Changing an antibody's interface with a phage protein

The target was a phage protein, or possibly one domain of it: MAYSYEVVRPFVDAEDNKPYEVGDIYPTDITDERITQLLHADNRYNKQYIKLVVDSKNTKAELIEIAHKHGIEVSENDTKADILDTLEG

Its site combined helices, strands and loops, and the starting binder was an antibody Fv: VH: EVQLQQSGAEIVRSGASVKLSCAASGFTYTNILAHWVKQRPEQGLEWIGWISIGSGVTAYAPKFQGKATMTADTSSNTAYLQLSRLTSEDTAVYFCNGVVVEEGTYLLDYWGQGTTLTVSS VL: DVLMTQTPLSLPVSLGDQASISCRSSQSYVNSKAEIALEWYLQKPGQSPKLLIYKNSERASGVPDRFSGSGSGTDFTLKISRVEAEDLGVYYCFQVQDSYETFGGGTKLEIK

Modelled complex:
Amino acid sequence: MAYSYEVVRPFVDAEDNKPYEVGDIYPTDITDERITQLLHADNRYNKQYIKLVVDSKNTKAELIEIAHKHGIEVSENDTKADILDTLEG
Amino acid sequence: EVQLQQSGAEIVRSGASVKLSCAASGFTYTNILAHWVKQRPEQGLEWIGWISIGSGVTAYAPKFQGKATMTADTSSNTAYLQLSRLTSEDTAVYFCNGVVVEEGTYLLDYWGQGTTLTVSS
Amino acid sequence: DVLMTQTPLSLPVSLGDQASISCRSSQSYVNSKAEIALEWYLQKPGQSPKLLIYKNSERASGVPDRFSGSGSGTDFTLKISRVEAEDLGVYYCFQVQDSYETFGGGTKLEIK
């Protein structure tokens, strides 16, 4: 199971005090709560700071697991290509 | 009519816990952030944290981790602040602030009336 | 953890004076493209705080144009061009850093 996070909006990270710029790689060892704050824009200004990055080297089962970890709805009836499009959304 | 109604004043023994509430009414928003702010007598404002009423997601100021626990009830549009192991340092007024921002503009910035907590020995 | 330092702690003025309140952040926006999420609040005696300025320089709805915010990097200023009695109280700067938020220590605007 392989994924990464890419910065899509500049910010100075409140937890490590490091500046991040668009295109930077953000650490994957973060809490589900932090994922919701940064990926799903659940923060004061309603802004998305990171995006999920996956590729076709993952199996369909791995992509479904990645989706569940990130609170993203997918169906086992979706094709692998559809799931990839949803995750990269 | 938009309102943030905070629970009434509390007098609580040192070492105990208390749970304060902030009920939002008259809102059509589903993504209200409830912001909790502490103000000790004759002191400034301290940010405790916020909780998203819709999702339950939180952020806490480091000073309040382990002291404060925020929860929410989406069906009643109510945010809660629980304070544990109370000491005299917790005697303060606690404000809630309901916030919704969209496209860089404040759609909602309402403050509750504050709840006075007194911790007795 | 971000620290917001306000000066002065107390600012005595005469009505009609210009007032200037400073706020310094321990977190720099220098060499960062991050949007400045600095706000100013006023708390009048016995009242809840009220938002005055957001995004460093944008006045909230209903705030008179005698209030203006400015600054960059680590240094930010709130100016009141002509102080009125209704402006008296404690002013707080406030910074949002992605999900975390910090108030300054406050500046009391009071009559000389």
């Amino acid at each position: 199971m392989a994924y990464s996070y890419e910065v899509v909006r500049p910010f100075v990270d409140a937890e490590d005090n490091k500046p991040y710029e668009v295109g930077d790689i953000y650490p994957t060892d973060i809490t589900d709560e932090r994922i919701t704050q940064l990926l799903h824009a659940d923060n004061r200004y309603n802004k998305q700071y990171i995006k999920l990055v996956v590729d076709s080297k993952n199996t369909k089962a791995e992509l479904i697991e990645i989706a569940h970890k990130h609170g993203i709805e997918v169906s086992e009836n979706d094709t692998k290509a559809d799931i990839l499009d949803t995750l990269e959304g | 009519e938009v309102q943030l109604q905070q629970s009434g004043a509390e007098i609580v023994r040192s070492g105990a816990s208390v749970k304060l509430s902030c009920a939002a009414s008259g809102f059509t928003y589903t993504n209200i952030l409830a912001h909790w702010v502490k103000q000790r007598p004759e002191q400034g404002l301290e940010w405790i944290g916020w909780i998203s009423i819709g999702s339950g997601v939180t952020a806490y100021a480091p000073k309040f981790q382990g002291k404060a626990t925020m929860t929410a009830d989406t069906s009643s549009n109510t945010a809660y602040l629980q304070l544990s192991r109370l000491t005299s340092e917790d005697t303060a007024v606690y404000f809630c602030n309901g916030v919704v921002v969209e496209e860089g503009t404040y759609l909602l910035d309402y403050w509750g009336q504050g709840t006075t907590l007194t911790v007795s020995s | 953890d971000v620290l917001m330092t306000q000066t002065p702690l107390s600012l005595p003025v005469s009505l009609g004076d210009q007032a200037s309140i400073s706020c310094r952040s321990s977190q720099s926006y220098v060499n960062s493209k991050a949007e400045i999420a600095l706000e100013w609040y006023l708390q009048k005696p016995g009242q809840s705080p009220k938002l005055l300025i957001y995004k460093n320089s944008e006045r909230a709805s209903g705030v008179p144009d005698r209030f203006s915010g400015s600054g960059s990097g680590t240094d930010f200023t709130l100016k009141i061009s002509r102080v009125e009695a209704e402006d008296l109280g404690v002013y707080y700067c406030f910074q949002v850093q992605d999900s975390y938020e910090t108030f300054g220590g406050g500046t009391k605007l009071e009559i000389k």

Numbering runs sequentially along each chain and follows no antibody scheme. All structures and binding outcomes here were predicted by computer, and none was measured.

Both antibody chains gathered around a target loop carrying Arg44 and Tyr45. The heavy chain also reached helical Glu33 and Gln37, while the light chain extended toward Pro10 and Val12. Each round altered the best design so far, the incumbent.

Round one changed light-chain asparagine 31, which grazed target Glu21, to tyrosine, and light-chain glutamate 101, salt-bridged to target Arg44, to lysine. Predicted binding was sharply reduced, and the starting design stayed. No reliable pose emerged, but placing a positive charge beside an arginine plausibly turned attraction into repulsion.

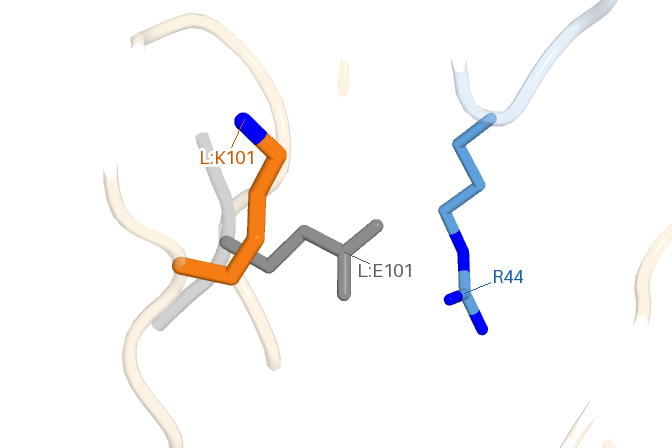
Light-chain glutamate 101 to lysine beside target Arg44, with the old side chain gray, the new one orange and target residues blue. Each close-up shows one of several predicted models, with close polar atoms joined by dashes; the discussion ignores those that don't recur across predictions.

Round two changed light-chain alanine 37 to serine and light-chain serine 99 to valine. The alanine had rested against target Tyr45, and Ser99 had hydrogen-bonded to target Arg34 and Gln37. The modelled interface improved greatly, and both changes entered the incumbent. Ser37 added a hydrogen bond from its backbone to Tyr45, while Val99 gave up both hydrogen bonds but still lay against Gln37. A better-seated Tyr45 or a more easily buried side chain at 99 may have helped, though neither change was tested alone.

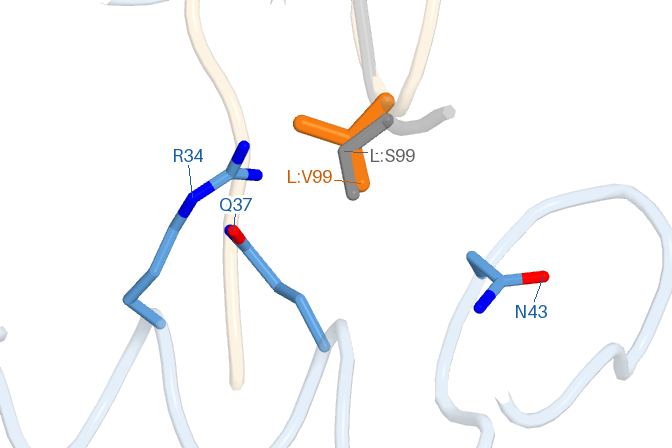
Light-chain serine 99 to valine, with target Arg34, Gln37 and Asn43.

Round three changed heavy-chain valine 101, which touched target Tyr45, to leucine, and heavy-chain glycine 104, which had no lasting contact, to serine. Predicted binding was essentially unchanged, so the incumbent stayed. Leu101 also reached target Asn46, and Ser104 found no partner. Heavy-chain Tyr106 lost its hydrogen bond to target Arg44, perhaps offsetting the added packing.

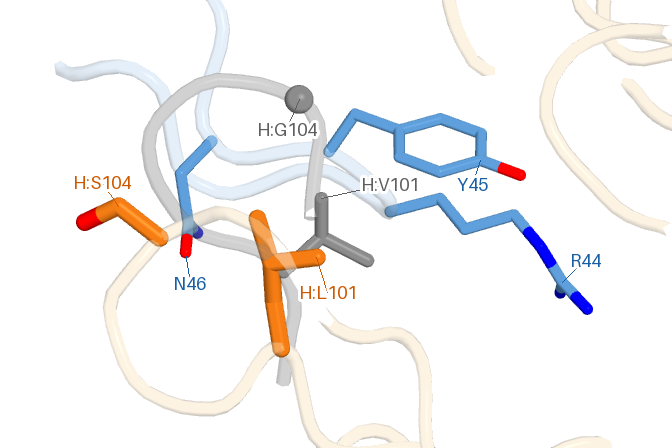
Heavy-chain valine 101 to leucine and glycine 104 to serine, with target Arg44, Tyr45 and Asn46.

Round four paired heavy-chain valine 101 to leucine with heavy-chain tyrosine 106 to glutamine. Both old residues had touched target Tyr45, and Tyr106 had also bonded to target Arg44. There was no clear predicted gain or loss, and neither change was kept. Gln106 fell out of contact, but Leu101 again reached target Asn46, and heavy-chain Leu107 and light-chain Lys55 met Tyr45, possibly compensating.

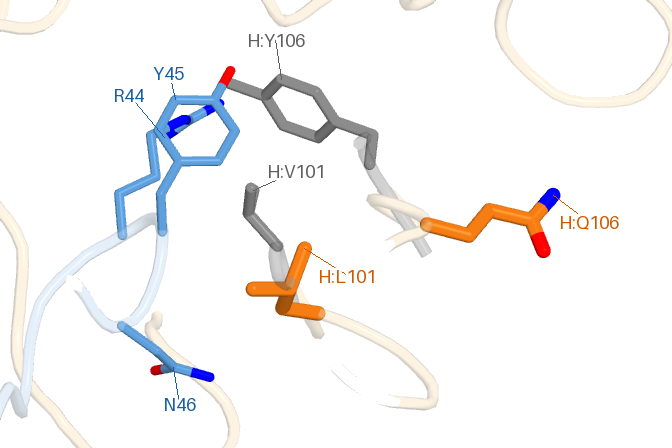
Heavy-chain valine 101 to leucine and tyrosine 106 to glutamine, with target Arg44, Tyr45 and Asn46.

Round five changed heavy-chain histidine 35 to phenylalanine and heavy-chain serine 55 to glycine. They had hydrogen-bonded to target Arg44 and Asp42, respectively. The modelled interface held about level, leaving the incumbent in place. Both bonds disappeared, although Phe35 still pressed against Arg44. New packing, including heavy-chain Val57 against Asp42, may have made up the difference.

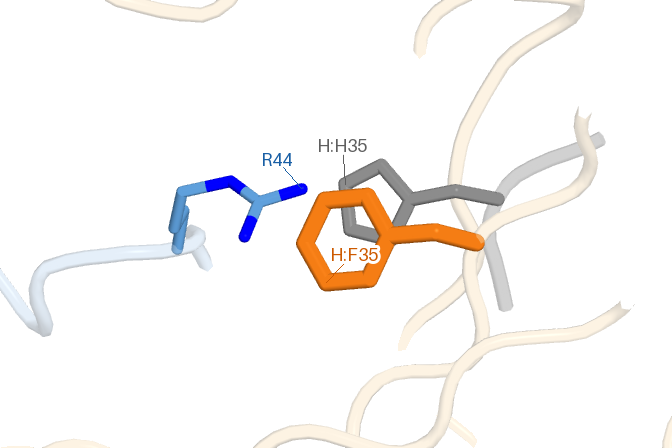
Heavy-chain histidine 35 to phenylalanine, with target Arg44.

Round six changed heavy-chain alanine 59, which brushed target Gln37, to methionine, and light-chain valine 96, which lay against target Tyr45, to proline. The predicted loss was large, and the pair was dropped. The complex could not be modelled with confidence. Proline may have distorted the light chain's third binding loop, or methionine may have crowded the target helix.

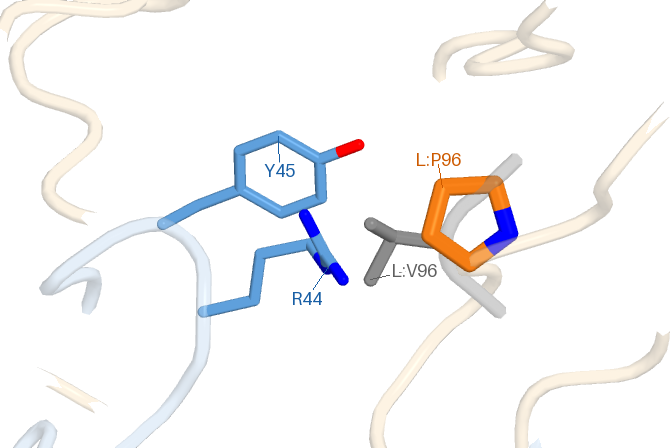
Light-chain valine 96 to proline, with target Arg44 and Tyr45.

Round seven changed light-chain lysine 33, which contacted target Pro10 and Glu21, to arginine, and light-chain phenylalanine 94, which flanked target Arg44, to tyrosine. Together they were predicted to weaken binding and were discarded. Both kept their packing, while Arg33 added a backbone hydrogen bond to Glu21 and Tyr94 bonded to Arg44. These contacts did not explain the loss.

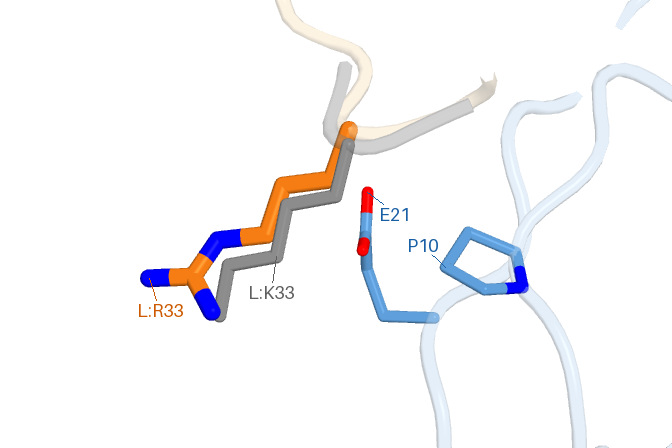
Light-chain lysine 33 to arginine, with target Pro10 and Glu21.

Round eight changed light-chain glutamate 35 to tyrosine and light-chain glutamate 101 to tryptophan. They had formed salt bridges with target Lys47 and Arg44, respectively. The modelled interface deteriorated badly, and the incumbent remained. No dependable structure resulted, but removing two acids facing basic residues was a likely cause. Both replacements at light-chain 101 had now removed its negative charge and accompanied large losses.

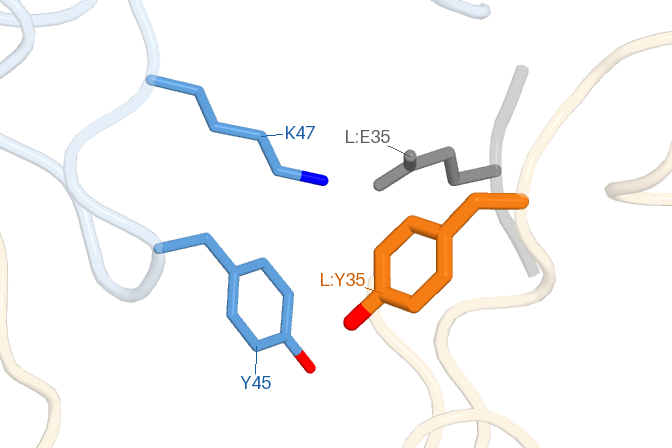
Light-chain glutamate 35 to tyrosine, laid onto the earlier design's pose, with target Tyr45 and Lys47.

Round nine changed light-chain glutamate 39, hydrogen-bonded to target Tyr45, to arginine, and light-chain phenylalanine 94, beside target Arg44, to leucine. Predicted binding fell steeply, and neither was retained. The pose was uncertain, but Arg39 could have repelled Arg44, and leucine lacked the flat ring that suits an arginine's planar end.

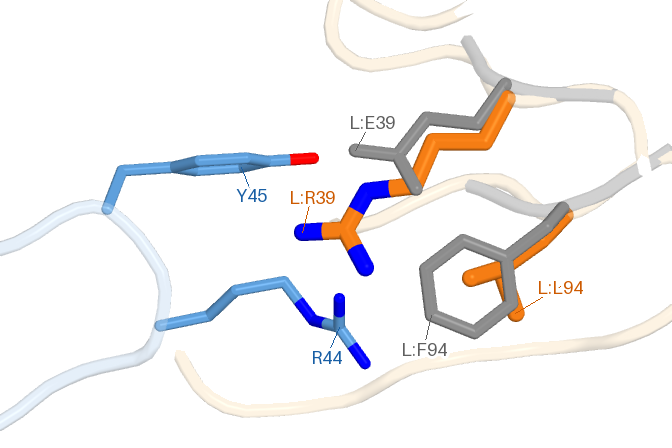
Light-chain glutamate 39 to arginine and phenylalanine 94 to leucine, laid onto the earlier design's pose, with target Arg44 and Tyr45.

Round ten changed heavy-chain alanine 59, at the edge of target Gln37, to lysine, and light-chain valine 96, against target Tyr45, to isoleucine. A large predicted loss left the incumbent standing. Again there was no trustworthy pose. Taken with round six, this suggested that at least one of these positions tolerated little change in size or shape.

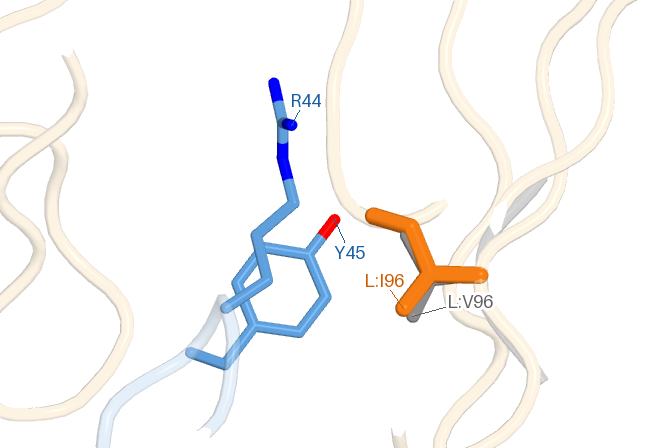
Light-chain valine 96 to isoleucine, with target Arg44 and Tyr45.

Round eleven changed heavy-chain tryptophan 50 to isoleucine and light-chain valine 99 to threonine. Both had touched target Gln37, and the tryptophan had also covered target Asn43. The pair was predicted to weaken binding severely and was set aside. The new contacts could not be read reliably. Losing the broad ring may have left a gap, though threonine's polarity could also have contributed.

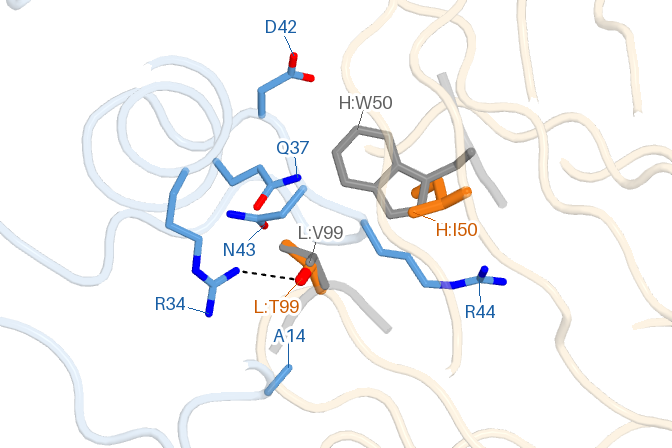
Heavy-chain tryptophan 50 to isoleucine and light-chain valine 99 to threonine, with target residues including Gln37, Asp42 and Asn43.

Round twelve changed heavy-chain tyrosine 29, which made no consistent contact, to serine, and heavy-chain threonine 58 to histidine. Thr58 had hydrogen-bonded to target Glu33 through its side chain, and to Glu33 and Gln37 through its backbone. Predicted binding improved, and both changes joined the incumbent. His58 kept a side-chain bond to Glu33 and the backbone bond to Gln37. Farther away, light-chain Gln97 and Asp98 gained hydrogen bonds to target Val12 and Tyr49, respectively. The antibody may have settled more favorably, but neither change could be credited alone.

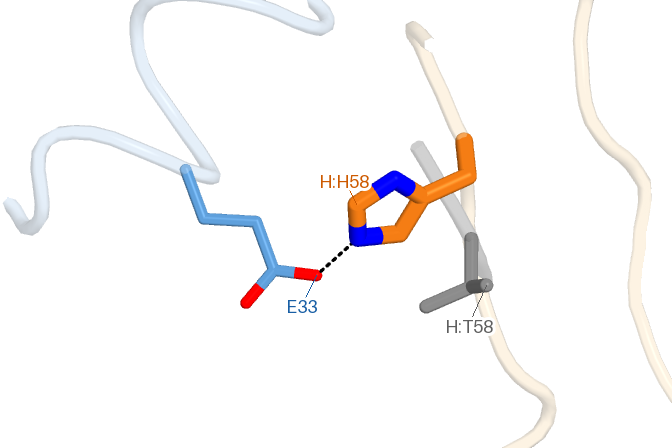
Heavy-chain threonine 58 to histidine, with target Glu33.

Round thirteen changed heavy-chain valine 101, against target Tyr45, to tyrosine, and light-chain glutamine 27, which skimmed target Val12 and Asn17, to valine. Predicted binding hardly moved, so the incumbent was kept. Tyr101 still met Tyr45 and bonded through its backbone to target Asn46, while Val27 remained peripheral. Packing elsewhere was both gained and lost, apparently balancing out.

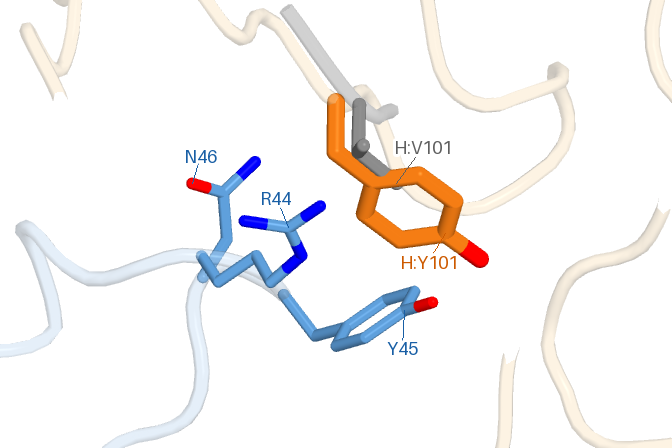
Heavy-chain valine 101 to tyrosine, with target Arg44, Tyr45 and Asn46.

Round fourteen changed heavy-chain leucine 33, which leaned on target Asp42 and Asn43, to tyrosine, and light-chain alanine 34, nestled against target Pro10 and Phe11, to serine. The modelled interface deteriorated greatly, and both were rejected. Tyr33 made hydrogen bonds to target Asp42, Asn46 and the Asn43 backbone. However, Ser34 lost steady contact, and light-chain Tyr29 and Lys33 left target Val12 and Pro10. Loosening this hydrophobic patch probably outweighed the new polar contacts.

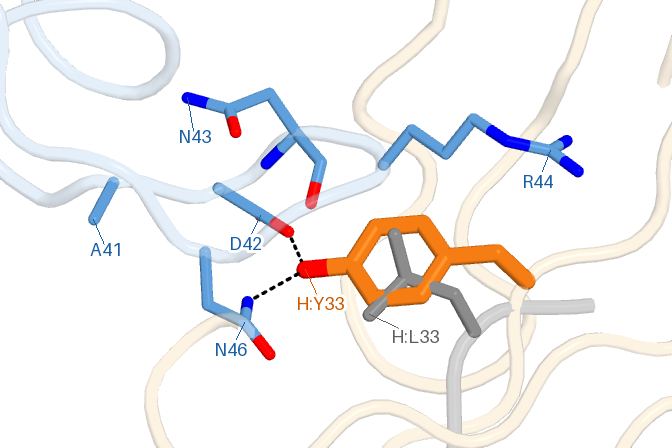
Heavy-chain leucine 33 to tyrosine, with target residues including Asp42, Asn43 and Asn46.

Round fifteen changed light-chain phenylalanine 94 to histidine and light-chain valine 96 to arginine. They had supported target Arg44 and Tyr45, respectively. Predicted binding was much reduced, and the incumbent held. No convincing pose formed, perhaps because polar groups replaced hydrophobic ones and brought positive charge near Arg44.

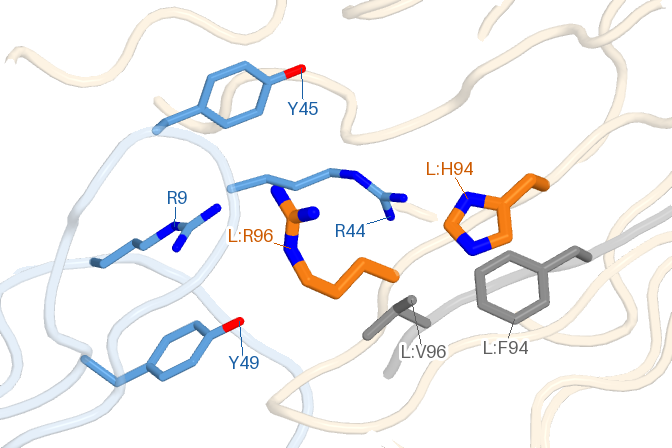
Light-chain phenylalanine 94 to histidine and valine 96 to arginine, with target Arg9, Arg44, Tyr45 and Tyr49.

The best design came from round twelve and showed a large predicted gain over the start. It carried light-chain Ser37 and Val99 with heavy-chain Ser29 and His58: VH: EVQLQQSGAEIVRSGASVKLSCAASGFTSTNILAHWVKQRPEQGLEWIGWISIGSGVHAYAPKFQGKATMTADTSSNTAYLQLSRLTSEDTAVYFCNGVVVEEGTYLLDYWGQGTTLTVSS VL: DVLMTQTPLSLPVSLGDQASISCRSSQSYVNSKAEISLEWYLQKPGQSPKLLIYKNSERASGVPDRFSGSGSGTDFTLKISRVEAEDLGVYYCFQVQDVYETFGGGTKLEIK

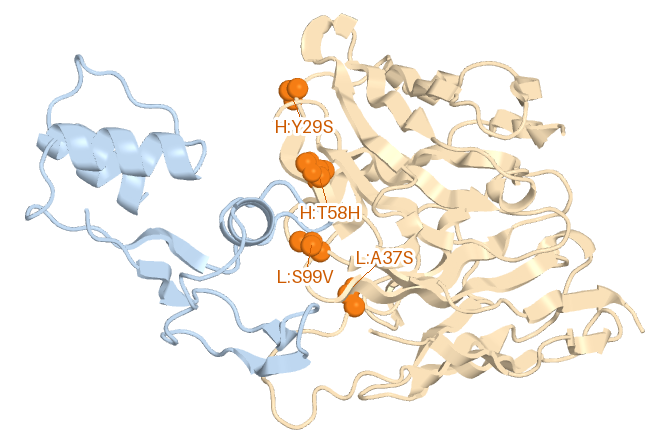
The whole final complex, with the target pale blue, the binder pale orange and side chains that differ from the start as orange spheres.

The predictions favored surrounding target Arg44 and Tyr45 with acids at light-chain 39 and 101, phenylalanine at light-chain 94 and compact residues at light-chain 37 and 96. They also favored light-chain Ala34 on the hydrophobic patch, light-chain Val99 against target Gln37, a broad ring at heavy-chain 50 and a hydrogen-bond donor at heavy-chain 58 for target Glu33. Heavy-chain 35, 55, 101 and 106 were more forgiving. Because changes came in pairs, these preferences remain inferences. The predictions argued against adding positive charge near Arg44, reshaping light-chain 96 while enlarging heavy-chain 59, and trading hydrophobic packing for extra hydrogen bonds.